Designing a minibinder against a TlpA family protein disulfide reductase

The target is a bacterial TlpA family protein disulfide reductase.

Target sequence: MKIKLPLTLFCLFLISCEKGDIEIFDSKPIFSSSLNGEWILVNYWADWCPPCIKEIPEIVSFSKKNPEVKVFAFNFDRLDAEDLRPQIKKFGITYPSMITHPKTLWGIETPKTLPATYFISPTGEIVFASLQPQDEASLSLIYRDLQNGV

Starting binder sequence: ELYVFKKDKEIYLEFEGITMEYDGDEEQIKGFLKYVARKRGLSEEEKEEIIEIVKEKFKELEEN

Predicted structure:
Amino acid sequence: MKIKLPLTLFCLFLISCEKGDIEIFDSKPIFSSSLNGEWILVNYWADWCPPCIKEIPEIVSFSKKNPEVKVFAFNFDRLDAEDLRPQIKKFGITYPSMITHPKTLWGIETPKTLPATYFISPTGEIVFASLQPQDEASLSLIYRDLQNGV
Amino acid sequence: ELYVFKKDKEIYLEFEGITMEYDGDEEQIKGFLKYVARKRGLSEEEKEEIIEIVKEKFKELEEN
Repeated sequence: MKIKLPLTLFCLFLISCEKGDIEIFDSKPIFSSSLNGEWILVNYWADWCPPCIKEIPEIVSFSKKNPEVKVFAFNFDRLDAEDLRPQIKKFGITYPSMITHPKTLWGIETPKTLPATYFISPTGEIVFASLQPQDEASLSLIYRDLQNGV
Repeated sequence: ELYVFKKDKEIYLEFEGITMEYDGDEEQIKGFLKYVARKRGLSEEEKEEIIEIVKEKFKELEEN
């Protein structure tokens, strides 16, 4: 009988469908296509950035008031889970933390000033960028203006 | 190395191309020095010296 080439060794492992392409901290990955049609906020932060930390409660409030907005944190230092988990708890970050780099998804140039906050439109376009701390009221006004300009 | 500068009425700390707005609160200097220390190490004496220098420079920039 012939060789069953175990080509399976290098080819047939592709049978399994890919899971989501966006890795989320302590959560199932999500598909980037699941964000199509959604308003998205991405906030860059680091523990060494006190204005970033002061901003977090304002983003928490914004997220609660605007639950349809997909809010993500992104740790600027890209800490692994062991270091990131205690900081998320310490600083009260209640919205998901993205592990996948936002630049691979939306082409966001990595900010050189923190904190940095971006709104991404339902069509995947960066429509707002700030390199200054925001409060809930300013985020809400910005979001309303962006909705009206779409 | 570590720079303190004013731009558009705001004052900033910068190290190795990364900036953070500085409003004069010493805790913001201490925070930013964690970033600096992770990049090249700092003694406690160096941190205290930098804090005082940055505070003095902030006063000068604020007045101008």

All structures and outcomes described here are a structural model's predictions, plausible but untested by experiment.

The first trial makes the replacement I18Y in the binder's third strand, where isoleucine rests against target W48, F76 and K112. The variant is predicted to bind far worse than the starting design. It cannot be placed reliably on the target, perhaps because a tyrosine ring is too large for the space.

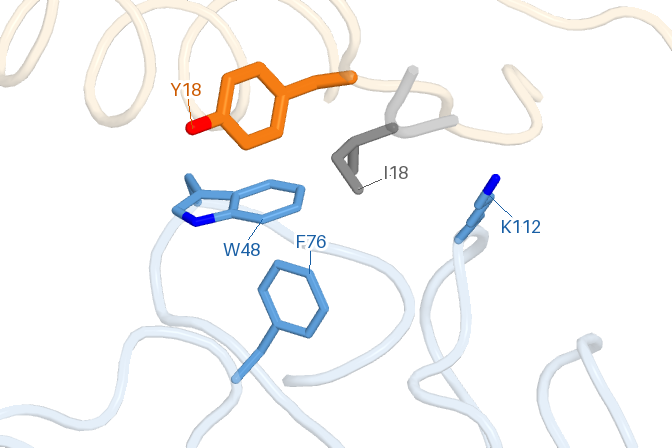
I18Y overlaid on the earlier pose, with the old side chain in gray, the new one in orange, and target W48, F76 and K112 in blue. Throughout, dashed lines are the polar contacts of just the one model drawn; the text goes by what most predictions agree on, which may be fewer bonds.

T19K alters the next binder residue, which forms backbone hydrogen bonds with target K112 and L114, and further hydrogen bonds to T113 and the K112 backbone. The result is far inferior by the score. No dependable pose emerges. Threonine's short, branched side chain favors strands, and flexible lysine may support this backbone pairing less well.

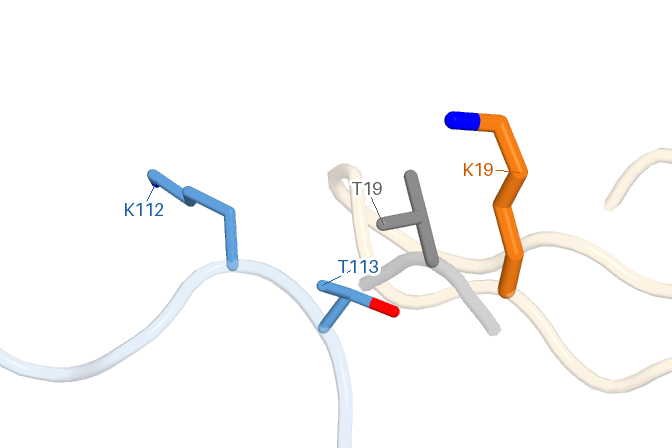
T19K beside target K112 and T113.

Farther along the strand, E21Q replaces a glutamate that only grazes target P51, L114, Q132 and P133. This design is predicted to bind better and becomes the running best. The glutamine settles against target P133, probably because a neutral side chain is easier than a charged one to shield from water beside a proline ring.

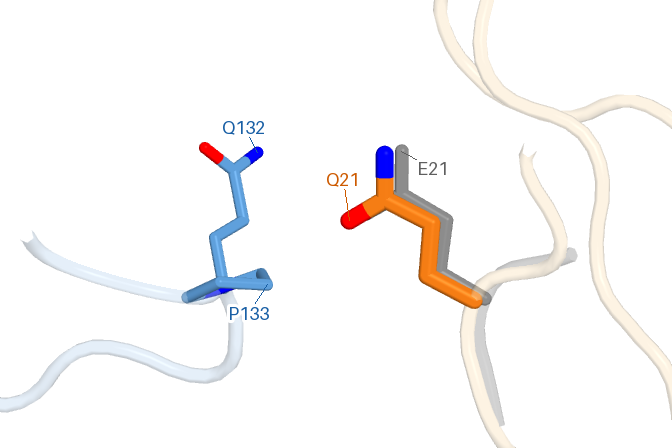
E21Q beside target Q132 and P133.

With Q21 carried forward, T19Y replaces the threonine that pairs with target K112 and L114 and hydrogen-bonds to T113. The variant is inferior by the score. Tyrosine preserves the backbone pairing and lies against target K112 and T113, but the hydrogen bond to T113 disappears. The added packing apparently does not make up for threonine's compact fit.

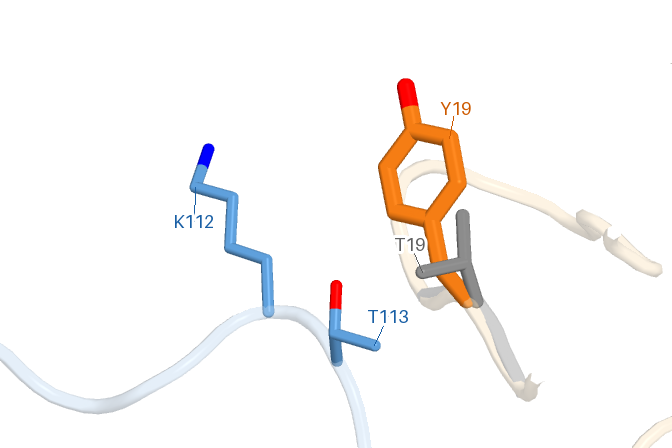
T19Y with target K112 and T113.

Q21M exchanges the glutamine lying against target P133 for methionine. Predicted binding is essentially unchanged, and the running best keeps Q21. Methionine reaches target Q132 as well as P133, suggesting that extra nonpolar contact brings little here.

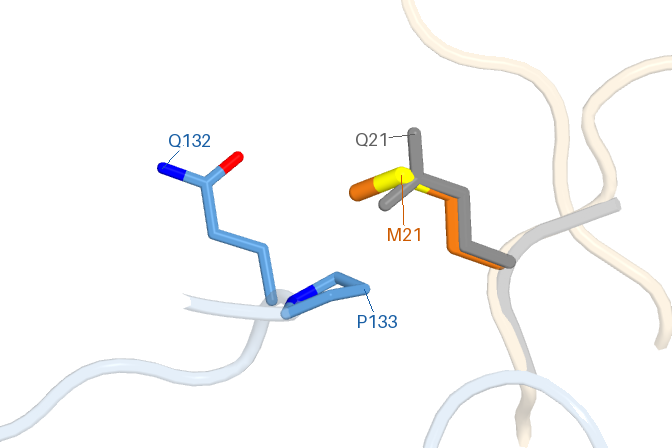
Q21M near target Q132 and P133.

T19H puts histidine in place of the threonine bonded to target K112, T113 and L114. It is predicted to bind worse. Histidine retains the backbone pairing and both touches and hydrogen-bonds to target T113, so the contacts do not explain the decline. Threonine's preference for strands may be what matters.

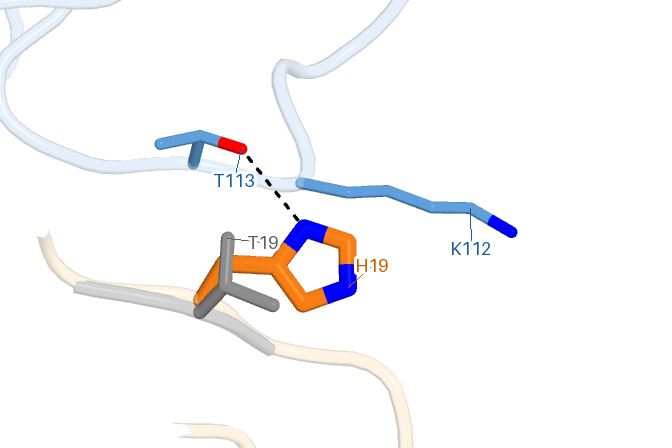
T19H with target K112 and T113.

Q21M+R38M changes both the glutamine against target P133 and an arginine in the binder's first helix that forms a salt bridge with target D47. The pair is far inferior by the score. Binder M21 again meets target Q132 and P133, while M38 only brushes target W48 and D77, and binder I18 loses its packing against W48. Since Q21M alone made little difference, the likely cause is R38M and the loss of its salt bridge.

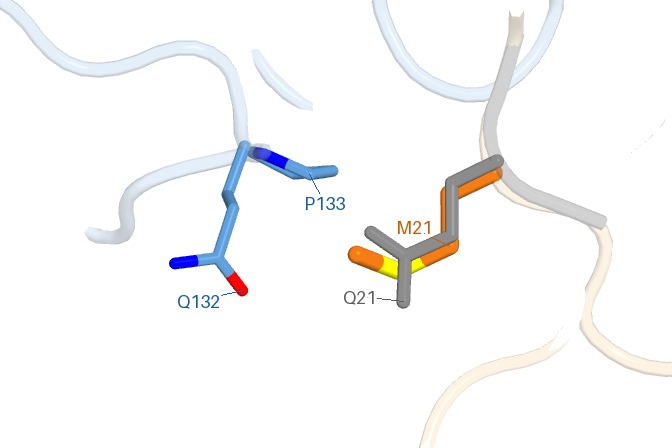
The Q21M replacement of Q21M+R38M, with target Q132 and P133.

I18V+L61E shortens the isoleucine against target W48, F76 and K112, and puts a charge at a second-helix position with no lasting target contact. The design is predicted to bind much worse, and its placement is uncertain. Valine may underfill the site, or glutamate may destabilize the binder's fold; the trial cannot separate these effects.

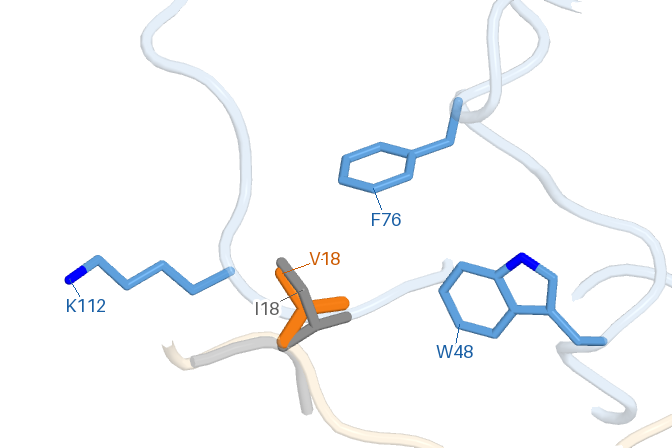
I18V among target W48, F76 and K112.

F32S replaces a first-helix phenylalanine that lies against target W48 and shares a backbone hydrogen bond with it. By the score, the variant is greatly inferior. The model finds no convincing pose, plausibly because small, polar serine cannot supply the broad nonpolar surface that suits tryptophan.

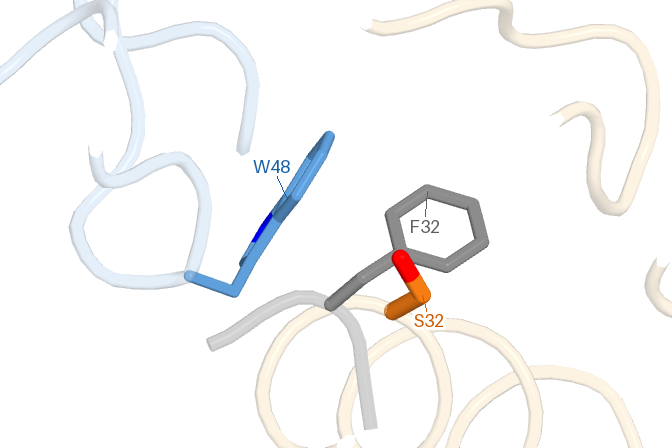
F32S next to target W48.

F32W gives the same partner of target W48 a larger aromatic ring. It too is predicted to bind far worse, with no reliable pose. Aromatic character alone seems insufficient, and the space may call for phenylalanine's particular size and shape.

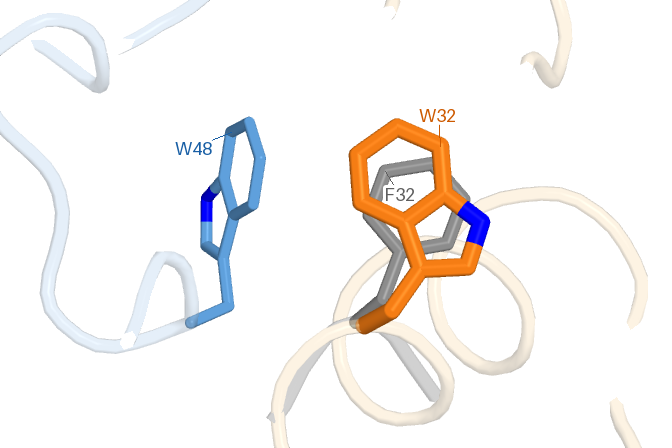
F32W next to target W48.

Q21S+E63L shrinks the glutamine against target P133 and replaces a second-helix glutamate that has no persistent target contact. The design is superior by the score and becomes the running best, carrying both replacements forward. Binder S21 still touches P133 and gains a backbone hydrogen bond with target L114. Binder E10 now meets target Q132, and binder M20 meets target W48. Small serine may let the strand draw closer and extend its pairing, although neither replacement is tested alone.

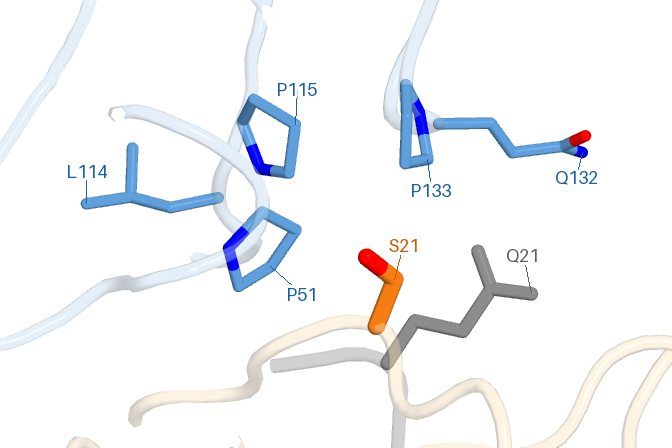
Q21S amid target P51, L114, P115, Q132 and P133.

S21D+G31Y replaces that serine, the partner of target L114 and P133, and a first-helix glycine in faint contact with target W48 and P50. The combination is predicted to bind far worse. The binder adopts a different pose, in which its D21 hydrogen-bonds to target A129, S130 and L131 and leans on S130 and Q132. Its Y31 hydrogen-bonds to target E109 and Y118 and touches P111 and L131. Renewed charge at position 21, bulk at position 31, or both may disfavor the earlier arrangement. New contacts evidently need not mean a better design.

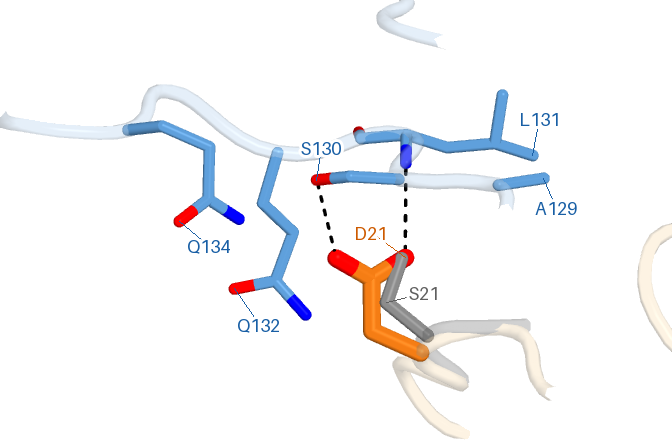
S21D with target A129, S130, L131, Q132 and Q134, the old binder overlaid on the new pose.

F5Y+L13V changes residues in the binder's first and second strands, neither in steady contact with the target. The variant is far inferior by the score and lacks a trustworthy pose. Interface contacts offer no explanation, though either replacement could disturb the binder's own packing.

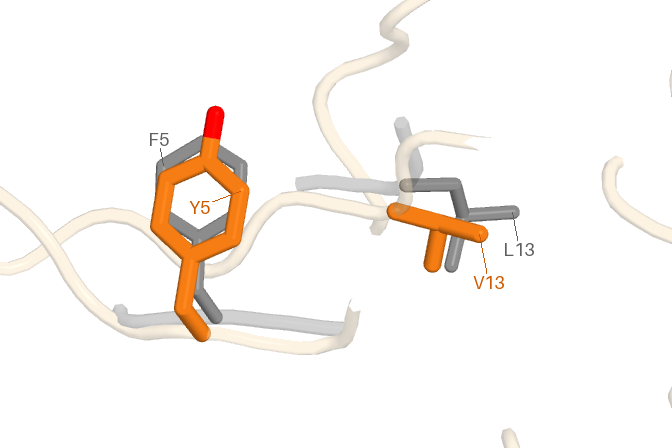
F5Y+L13V overlaid on the earlier pose, with no target residue near enough to draw.

M20W enlarges a third-strand methionine nestled against target W48, C49, P50 and P51. The design is predicted to bind much worse. No clear pose results, suggesting that a rigid double ring cannot follow this surface as flexible methionine does.

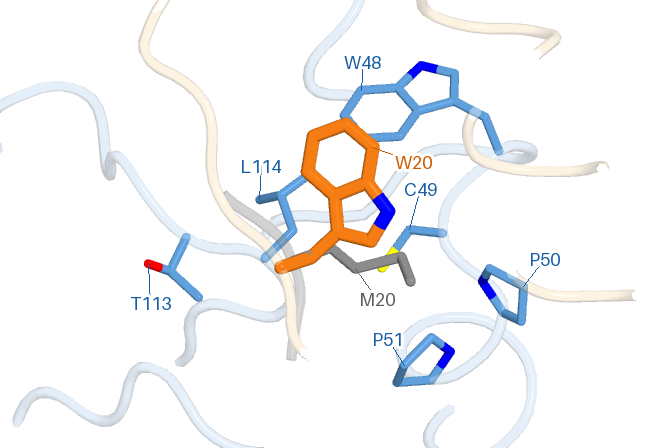
M20W with target W48, C49, P50, P51, T113 and L114.

G17W+I18Q replaces a loop glycine that skims target K112 and the isoleucine against target W48, F76 and K112. The pair is greatly inferior by the score, and its position on the target is unresolved. Polar glutamine may suit the aromatic patch poorly, tryptophan may strain the binder's loop, or both.

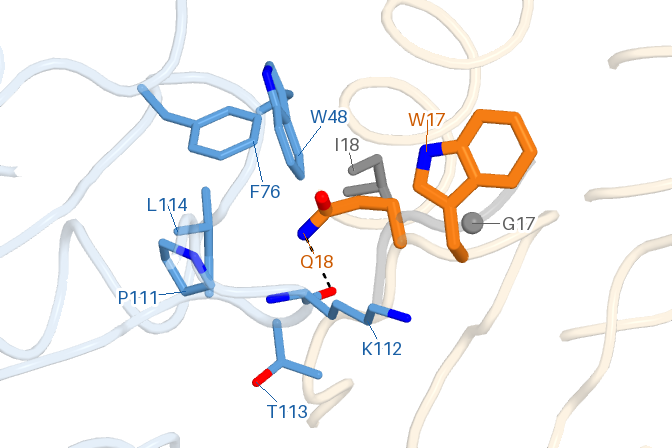
G17W+I18Q near target W48, F76, P111, K112, T113 and L114.

In the first helix, Q28M replaces a glutamine lying across target P50 and P51. The variant is predicted to bind worse. Methionine keeps only the contact with P51, so covering both prolines may matter more than being nonpolar.

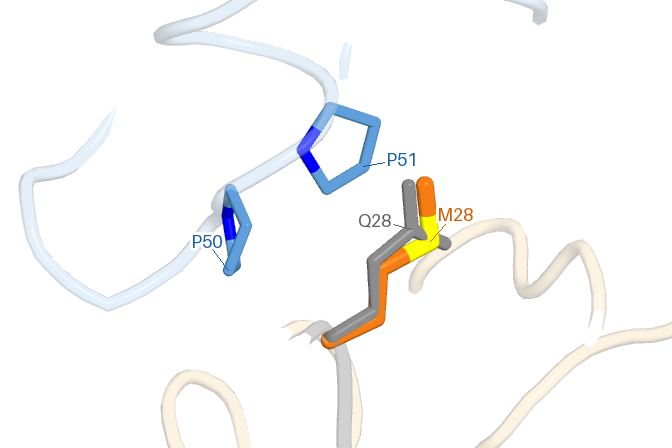
Q28M beside target P50 and P51.

F32A trims the phenylalanine against target W48 to a methyl side chain. The result is far inferior by the score. Alanine scarcely reaches W48, although binder F15 now rests on it, and binder K34 and R38 gain salt bridges with target D47 and D77, respectively. These gains apparently cannot replace a well-fitted phenyl ring, in keeping with F32S and F32W.

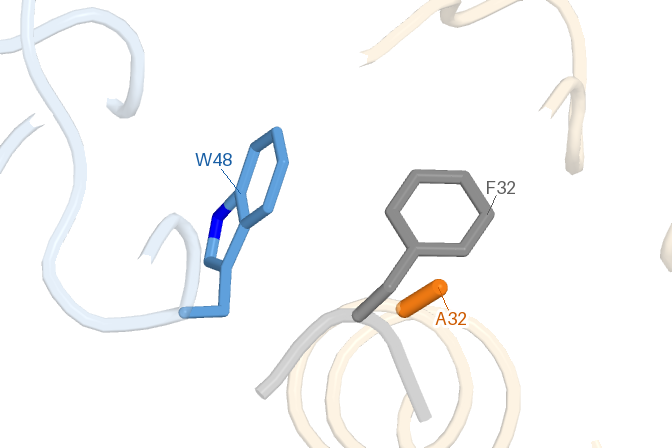
F32A next to target W48.

Y12W enlarges a second-strand tyrosine that touches target T113. It is predicted to bind far worse. Tryptophan keeps that contact, but binder E10 parts from target Q132, binder M20 parts from target W48, and binder S21 loses its backbone bond to target L114. The bigger ring probably nudges the binder's sheet out of its close fit.

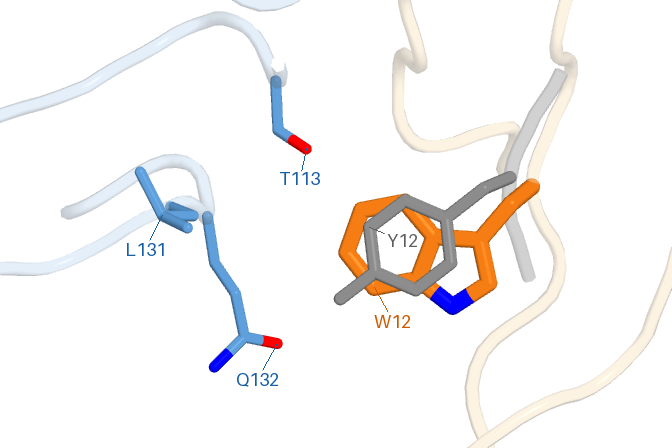
Y12W with target T113, L131 and Q132.

The best design overall comes from the Q21S+E63L trial. It differs from the start by E21S+E63L, is predicted to bind far better than the start, and has a confidently modelled interface.

Final binder sequence: ELYVFKKDKEIYLEFEGITMSYDGDEEQIKGFLKYVARKRGLSEEEKEEIIEIVKEKFKELELN

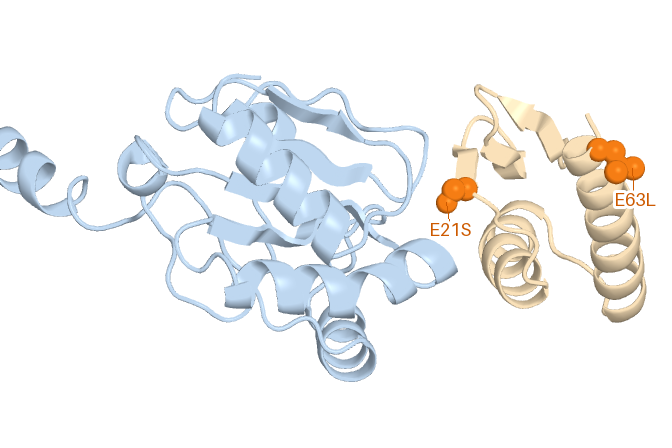
The whole final complex, with the target pale blue, the binder pale orange, and the side chains changed by E21S+E63L as orange spheres.

For this target, the predictions favor a binder strand that pairs backbone to backbone with target K112 and L114. Threonine is preferred at binder position 19, and an uncharged residue at 21 beside target P133, with serine present in the best design. They also favor closely fitted, largely nonpolar side chains around target W48: binder I18, M20 and F32, together with Y35, which is never varied. At the edges, binder R38 supplies a positive charge for target D47, binder Q28 covers target P50 and P51, and binder Y12 and the untested E10 meet target T113 and Q132, respectively.

The predictions disfavor bulkier rings at binder positions 12, 18, 20 and 32, small residues at 32, long or aromatic ones at 19, and methionine at 28. Negative charge at 21 and loss of the charge at 38 are probably also best avoided. Hydrophobic positions away from the interface deserve care as well, since they may hold the contacting residues in place.